# Fitting a helical minibinder to a toxin's beta strands

How does a helical binder cover a surface where greasy side chains lie right beside charged ones? It has to shield the first kind from water while leaving the second either solvated or paired. That is the problem posed by this site on the toxin component of a putative toxin-antitoxin system. All structures and binding effects here come from prediction, with nothing measured at the bench.

Target sequence: MIELNTEKTRKKIRTIIAHYERMTGSRDPIRIAKFAGIGVVICQLGELSGFYKLIKRKKWIFINEDLMDSDMFRVVVAHELGHAFLHRTKECAFIKNHTLLLNSWVEREANMFAAELLIPDCNQYQVVYPKELLDIKNKF

Starting 65-residue binder: NKPEIYKKFAKKAREIKKQYGKSSSLYKFIIEVLGEFADDNDEDFTEEEIKVFIKVIVRVYSEEQ

Predicted complex (target, then binder):
């Protein structure tokens, strides 16, 4: 069950990335966000690294400005961009009503998006740096 | 001189904080305040307005007592 859902999600992610790479000429998550009409806000977020929110009819991703000098900056942007593409308004509204629910699936999908976007396809078993796309879910 | 919208936003954030108390995470608090304020206003927000909104939310969330 879980493996079937993961493969379906991976295929969806690859389709999205291929589309925007073709349209923008880039795998840079900020360039993709701008092309897709997704707002990018860099500001102080306290202890949060970033988050995604649909506000009215526009998708926004928010990144903590403390990360700008860090190798983690692009990773967090890509993670939040994953939420923007994979996790719709209905899910955000539903999550608000059931905030105690496990977010691991939602966060895992965002991590998969970031990994597919940022890590080259040439050798999935080779670690470029960092060795794994870091355990991003442990940073929230 | 702050625009009137920011004073209105700060008031809303403090009202929501009273309802939810300190048990909510910062993420959940941000989502709730932004969502409710967006529902109360018909106009789309600019990037600059949203930056100020986040600053206000973080400040209100961090206030003790």
């Amino acid at each position: 069950m879980i493996e079937l859902n993961t493969e379906k999600t991976r295929k969806k992610i690859r389709t999205i990335i291929a589309h925007y790479e073709r349209m923008t000429g880039s795998r840079d998550p900020i360039r993709i966000a701008k092309f897709a009409g997704i707002g990018v806000v860099i500001c102080q977020l306290g202890e949060l690294s970033g988050f995604y929110k649909l506000i009215k009819r526009k998708k926004w991703i928010f990144i903590n400005e403390d990360l700008m000098d860090s190798d983690m900056f692009r990773v967090v942007v890509a993670h939040e961009l994953g939420h923007a593409f994979l996790h719709r308004t209905k899910e955000c509204a539903f999550i608000k009503n059931h905030t105690l629910l496990l977010n691991s699936w939602v966060e895992r999908e965002a991590n998969m998006f970031a990994a597919e976007l940022l890590i080259p396809d040439c050798n999935q078993y080779q670690v470029v740096y960092p060795k794994e796309l870091l355990d991003i879910k442990n940073k929230f | 001189n702050k625009p009137e919208i920011y004073k209105k936003f700060a008031k809303k954030a403090r009202e929501i904080k009273k309802q939810y108390g300190k048990s909510s995470s910062l993420y959940k608090f941000i989502i709730e305040v932004l969502g409710e304020f967006a529902d109360d206003n018909d106009e789309d927000f600019t990037e600059e307005e949203i930056k100020v909104f986040i600053k206000v939310i973080v400040r209100v969330y961090s206030e003790e007592q």

The target's strands present Val41, Cys43, Phe51, Ile55, Trp60 and Phe62, along with Lys53, while its loops add Leu45, Leu48 and Lys56. The binder meets them with helix 2, helix 3 and the connecting loop. Each mutant is made from, and compared with, the best design so far, which I call the incumbent.

## Helix 2 and the connecting loop

The model says Tyr27 to Lys with Leu34 to Trp greatly weakens the interface. In the incumbent's helix 2, Tyr27 rests against target Leu48 and Phe51, and Leu34 just grazes target Ile55. The mutant cannot be placed reliably. A charge on a hydrophobic patch and an oversized ring are both plausible causes, and this pair does not separate them.

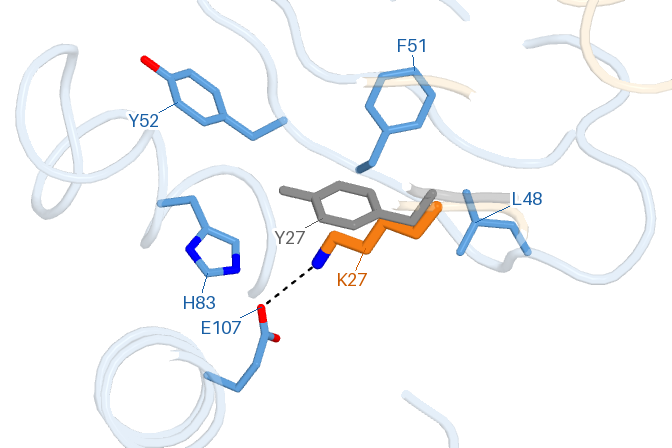
Tyr27 to Lys near target Leu48, Phe51 and Tyr52, with the old side chain gray, the new one orange and target residues blue. The close-ups each come from a single predicted structure, whose polar contacts are dashed; the text follows the consensus of the predictions, so the two can differ.

Next come Asp44 to Tyr and Lys51 to Val, and predicted affinity worsens. Loop residue Asp44 gives up its salt bridge to target Arg57, while the new tyrosine and binder Phe45 settle against target Lys56. On helix 3, valine hardly reaches target Val41, which the longer lysine lay against. The new packing apparently fails to repay these losses.

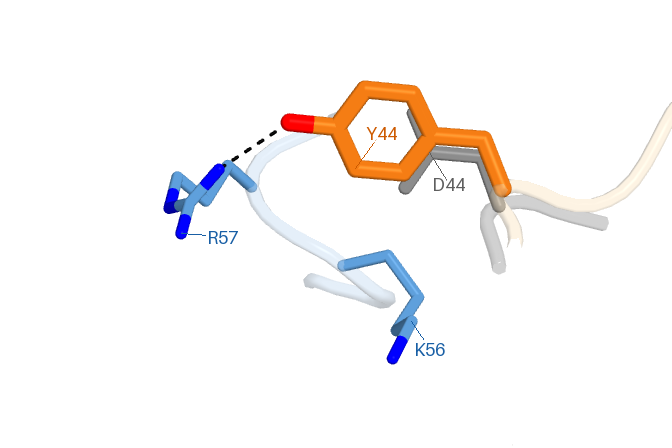
Asp44 to Tyr beside target Lys56 and Arg57.

With Lys28 to Thr and Asn41 to Glu in place, predicted binding is about the same as for the incumbent, which stays. Binder position 28 has no lasting target contact either way. Loop position 41 keeps its backbone hydrogen bond to target Lys56, which probably explains its tolerance of a new side chain.

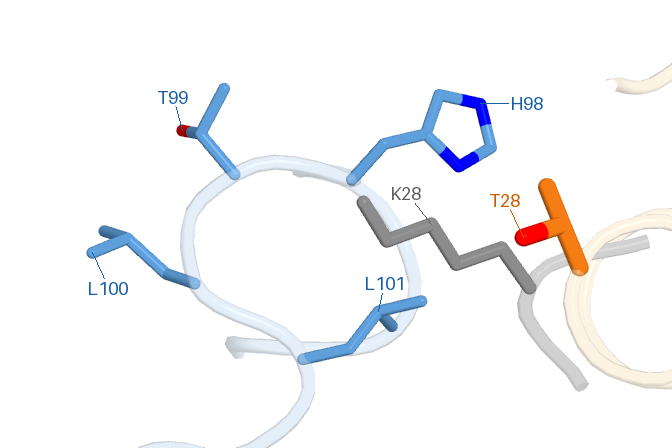
Lys28 to Thr with target His98, Thr99, Leu100 and Leu101.

The model finds that Tyr27 to Met plus Asp42 to Ser weakens the interface. Methionine still meets target Leu48 and Phe51, but binder Ile31 loses its contact with that phenylalanine. Position 42 only brushes target Lys56, before and after. The rigid tyrosine ring may organize this patch better than a flexible chain, though the loop edit could also contribute.

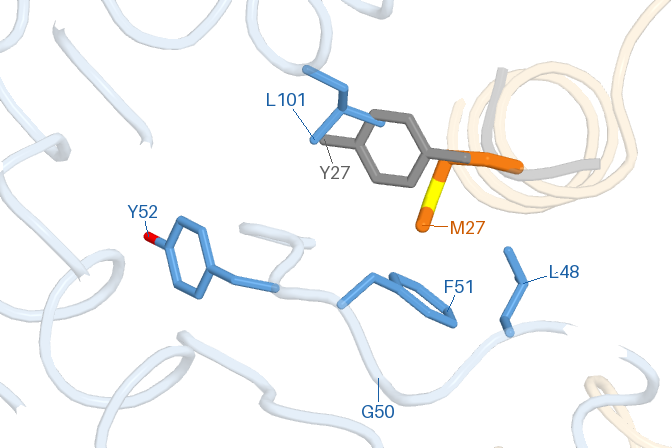
Tyr27 to Met among target Leu48, Gly50, Phe51 and Tyr52.

For Leu34 to Tyr alone, computed affinity falls sharply. Leucine has only a glancing contact with target Ile55, yet tyrosine leaves the model without a dependable complex. That small contact doesn't explain the loss. Since the earlier tryptophan mutant also fares badly, I suspect there is little room for an aromatic ring.

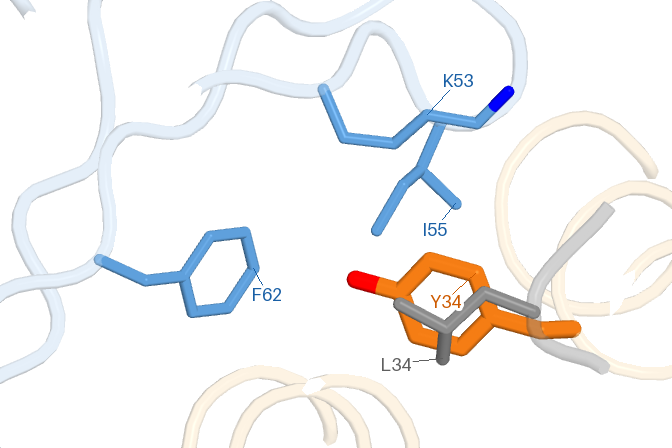
Leu34 to Tyr, overlaid on the incumbent's pose, near target Lys53, Ile55 and Phe62.

## Helix 3 against the strands

With Ile54 to Phe, binding is predicted to be far weaker than for the incumbent. Isoleucine sits against target Cys43 and Phe62, whereas the mutant finds no convincing docking arrangement. Both side chains are hydrophobic, so size or shape is the likely trouble.

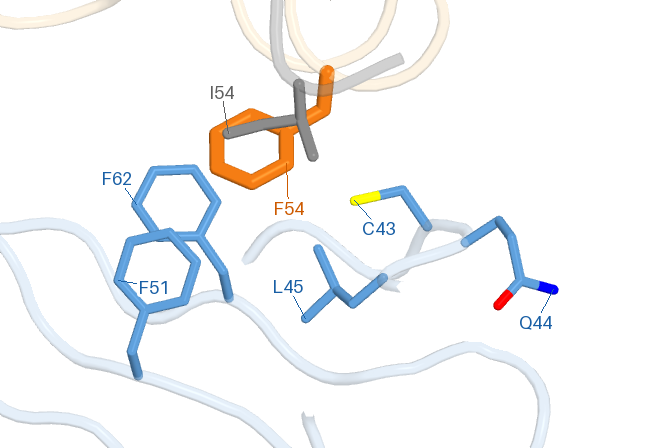
Ile54 to Phe facing target Cys43, Leu45, Phe51 and Phe62.

The model says Ile54 to Trp severely weakens the interface. The isoleucine's contacts with target Cys43 and Phe62 again give way to an uncertain placement. Taken with phenylalanine, this suggests that a broad, rigid ring cannot fit between helix and strands here.

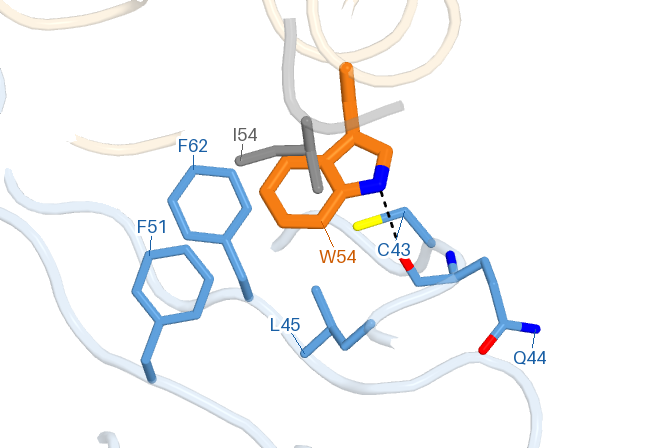
Ile54 to Trp facing target Cys43, Leu45, Phe51 and Phe62.

Take Ile30 to Gln together with Ile50 to Gln: expected affinity is much worse. Binder Ile30 covers target Phe51, and Ile50 covers target Trp60 and Phe62. With glutamines, no trustworthy complex emerges. Burying an amide without hydrogen-bond partners is costly, which could apply at either position or both.

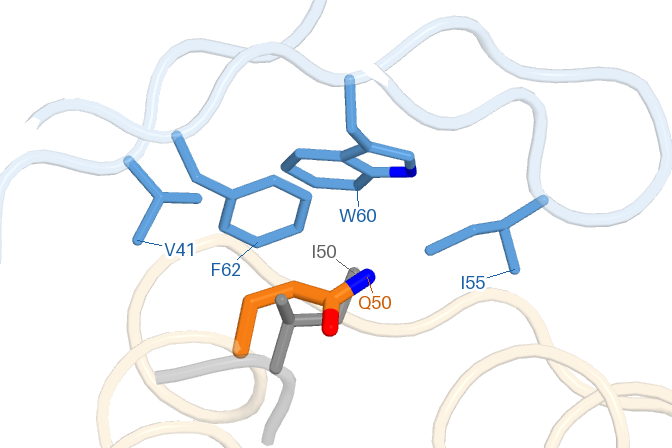
Ile50 to Gln near target Val41, Ile55, Trp60 and Phe62.

With Ile50 to Phe and Lys51 to Arg in place, modelled binding is stronger, and this mutant becomes the incumbent. Phe50 keeps target Trp60 and Phe62 and extends to Val41 and Ile55, although binder Phe45 lets go of that isoleucine. Arg51 trades the lysine's contact with target Val41 for a hydrogen bond to the backbone of target Ile42. Fuller hydrophobic coverage and the new bond could each help, so neither edit gets sole credit.

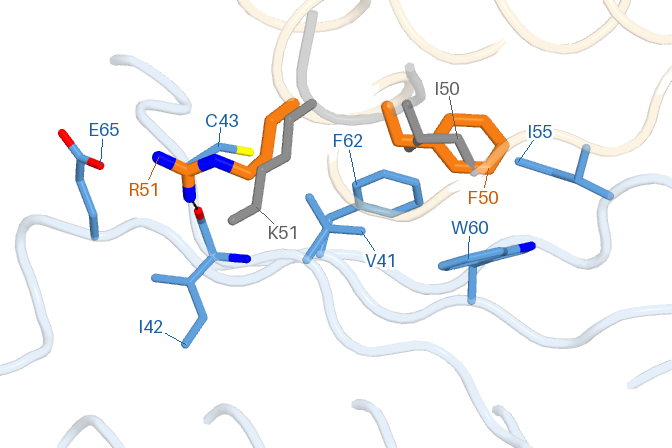
Ile50 to Phe and Lys51 to Arg with target Val41, Ile42, Cys43, Ile55, Trp60 and Phe62.

According to the model, Ile54 to Met greatly strengthens the interface, so it is carried forward too. Methionine retains target Cys43 and Phe62 and also reaches Leu45 and Phe51. Along the helix, binder Arg51, Lys55 and Val58 gain packing against target Cys43, Gln44 and Leu45, respectively. My reading is that a slim, unbranched chain bends into space that isoleucine cannot reach and the aromatic rings cannot fit.

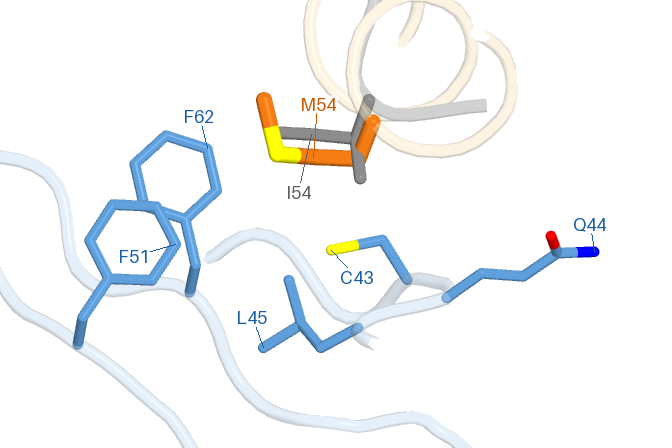
Ile54 to Met among target Cys43, Gln44, Leu45, Phe51 and Phe62.

## The loop's flanks and the C terminus

The edit here is Glu47 to Ala, and predicted affinity drops steeply. In the incumbent, this glutamate near the start of helix 3 only skims target Val40, Val41 and Trp60, yet the alanine mutant has no reliable bound position. Such light contacts do not account for so large an effect.

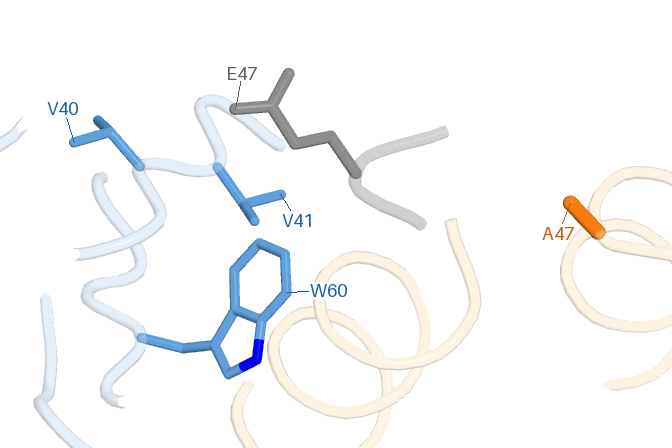
Glu47 to Ala, overlaid on the incumbent's pose, beside target Val40, Val41 and Trp60.

With Ala38 to Leu, computed binding roughly matches the incumbent's, and the edit is not kept. Leucine lies against target Ile55 and Lys56 but lacks the alanine's backbone hydrogen bond to that lysine, which binder Asp42 and Glu43 now engage with backbone hydrogen bonds. Meanwhile, binder Ile31 and Leu34 come away from target Phe51. Gains and losses seem to cancel.

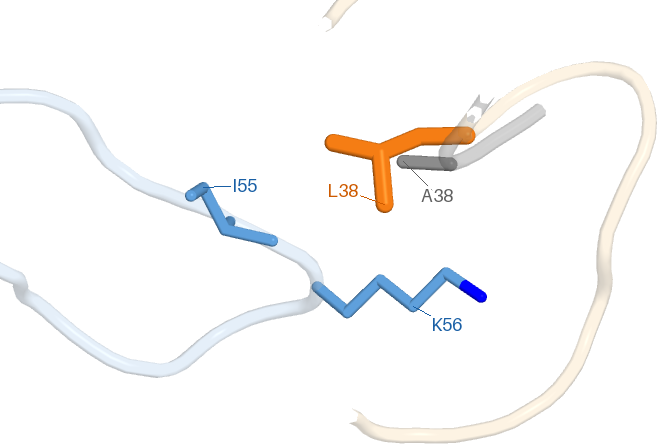
Ala38 to Leu next to target Ile55 and Lys56.

The model says Glu43 to Gly combined with Glu47 to Ala leaves a far weaker interface. Binder Glu43 makes only marginal contact with target Lys56, and the mutant's placement is unresolved. The alanine edit does comparable damage alone, so we learn little about the glycine.

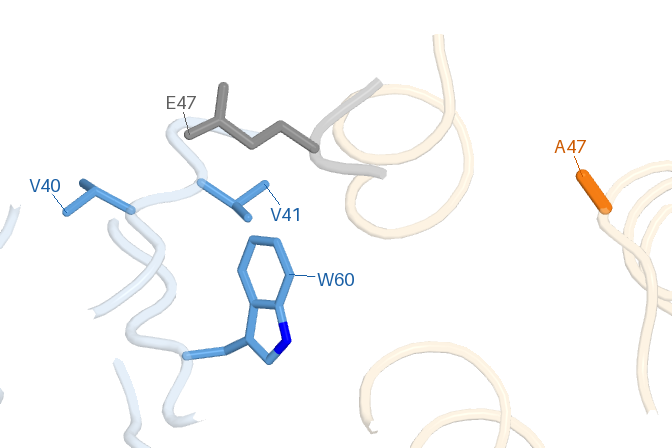
Glu47 to Ala from this double mutant, overlaid on the incumbent's pose, near target Val40, Val41 and Trp60.

For Gln65 to Asn, predicted affinity is maintained, and the incumbent stands. The binder's last residue has no persistent contact with the target in either form, so shortening it presumably disturbs nothing at the interface.

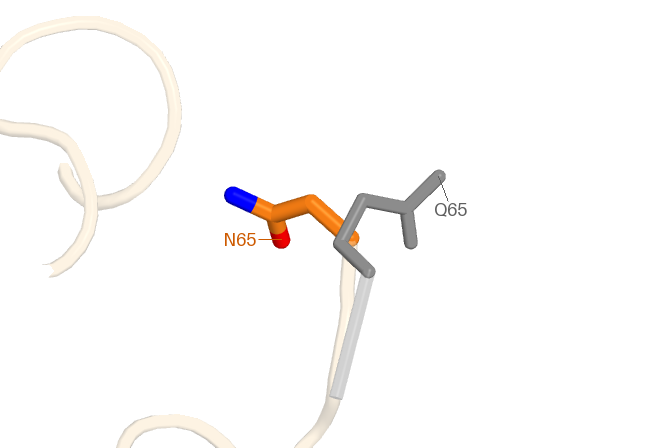
Gln65 to Asn, with no target residue near enough to draw.

## The far end of helix 2

With Gly35 to Asp in place, binding is expected to be much weaker than for the incumbent. Glycine makes no consistent target contact, and the model cannot settle on a complex for aspartate. The contacts offer no explanation.

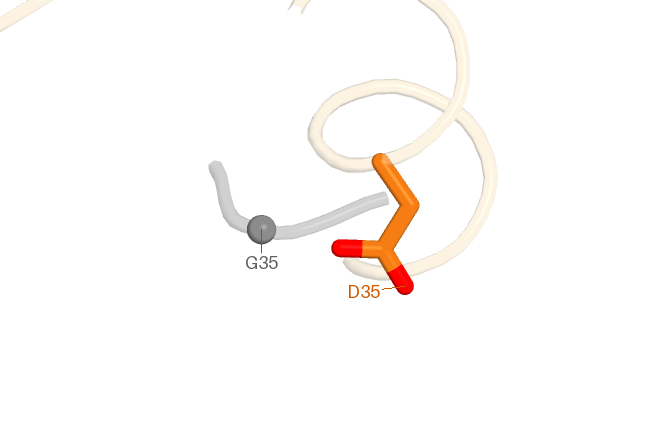
Gly35 to Asp, overlaid on the incumbent's pose, with no target residue near enough to draw.

The model says Gly35 to Asp paired with Asp40 to Glu leaves the interface about as strong as the incumbent's, and neither edit is adopted. Asp35 now forms a salt bridge with target Lys53. Binder Tyr27, Ile31 and Leu34 pick up target Ala93, Glu91 and Lys53, respectively. Position 40 has no stable contact as either residue, so its apparent rescue is unexplained, and I would treat both Asp35 results cautiously.

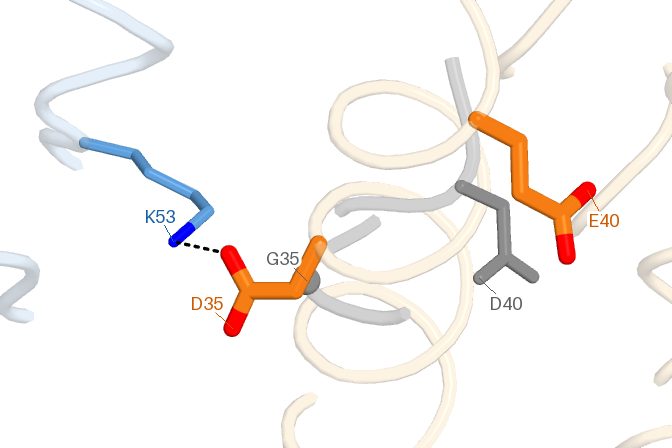
Gly35 to Asp and Asp40 to Glu with target Lys53.

## The patch around target Trp60

Now Phe50 to Ser: modelled affinity is far worse. Serine stays in touch with target Trp60 and Phe62 but loses Val41 and Ile55. Binder Arg51 and Lys55 also release target Cys43 and Gln44, while binder Leu34 gains target Ile55. A small polar group probably leaves too much of this greasy patch uncovered.

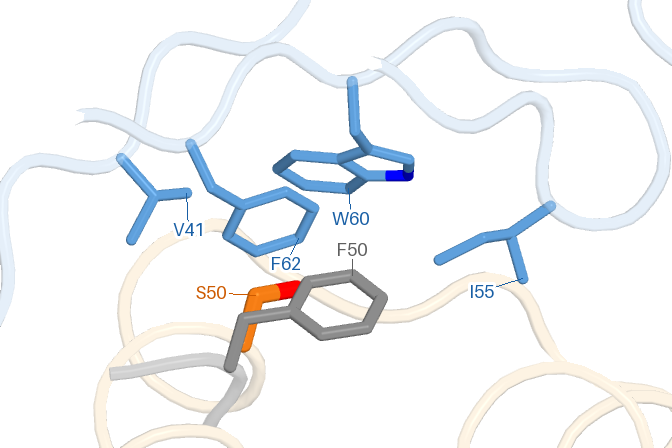
Phe50 to Ser opposite target Val41, Ile55, Trp60 and Phe62.

With Asp44 to Glu and Phe50 to Leu, predicted binding is level with the incumbent's, so nothing is carried forward. Leucine reaches the same target residues as phenylalanine. Glu44 leans on target Lys56, which aspartate only grazed, and binder Phe45 regains target Ile55, but Arg51 and Lys55 lose their packing against target Cys43 and Gln44. Hydrophobic reach may matter more than aromaticity at position 50, unless the loop edit is masking a cost.

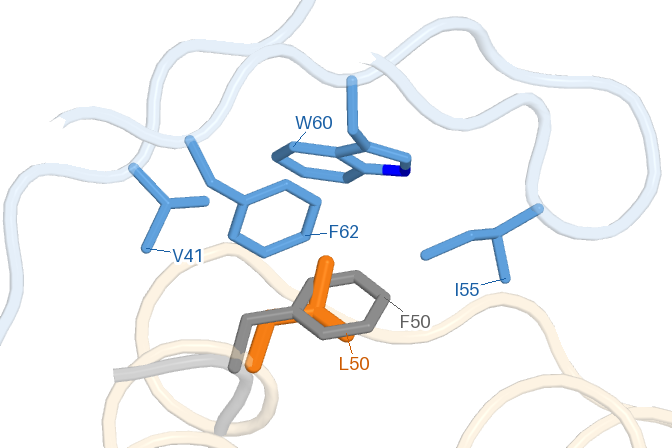
Phe50 to Leu opposite target Val41, Ile55, Trp60 and Phe62.

## The interface as a whole

The best design carries Ile50 to Phe, Lys51 to Arg and Ile54 to Met. Its interface is modelled with confidence, and it is predicted to bind far better than the starting design.

Final sequence: NKPEIYKKFAKKAREIKKQYGKSSSLYKFIIEVLGEFADDNDEDFTEEEFRVFMKVIVRVYSEEQ

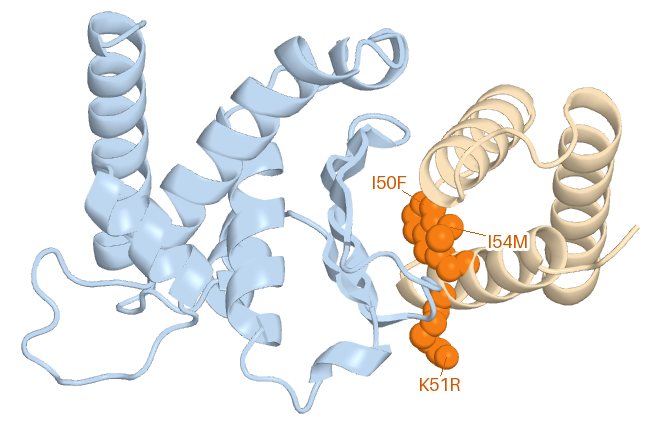
The final complex, with the target pale blue, the binder pale orange and the changed side chains Phe50, Arg51 and Met54 as orange spheres.

The predictions favor a closely fitted hydrophobic face on helix 3. The clearest case is binder position 54, where flexible methionine suits target Cys43, Leu45, Phe51 and Phe62. Position 50 does best with a nonpolar side chain spanning target Val41, Ile55, Trp60 and Phe62, meaning phenylalanine or possibly leucine. Binder Arg51, Lys55 and Val58 extend this face along target Cys43 to Leu45.

On helix 2, they favor keeping Tyr27, Ile30, Ile31 and Leu34 around target Phe51, with Ala38 and the loop's Asn41 holding target Lys56 through backbone hydrogen bonds. Keep binder Glu47 and, less certainly, Gly35, although their roles are unexplained. The changes to avoid in the binder are aromatic rings at 34 and 54, a small polar residue at 50 and, on the weaker evidence of paired edits, lysine at 27 or glutamine at 30 or 50.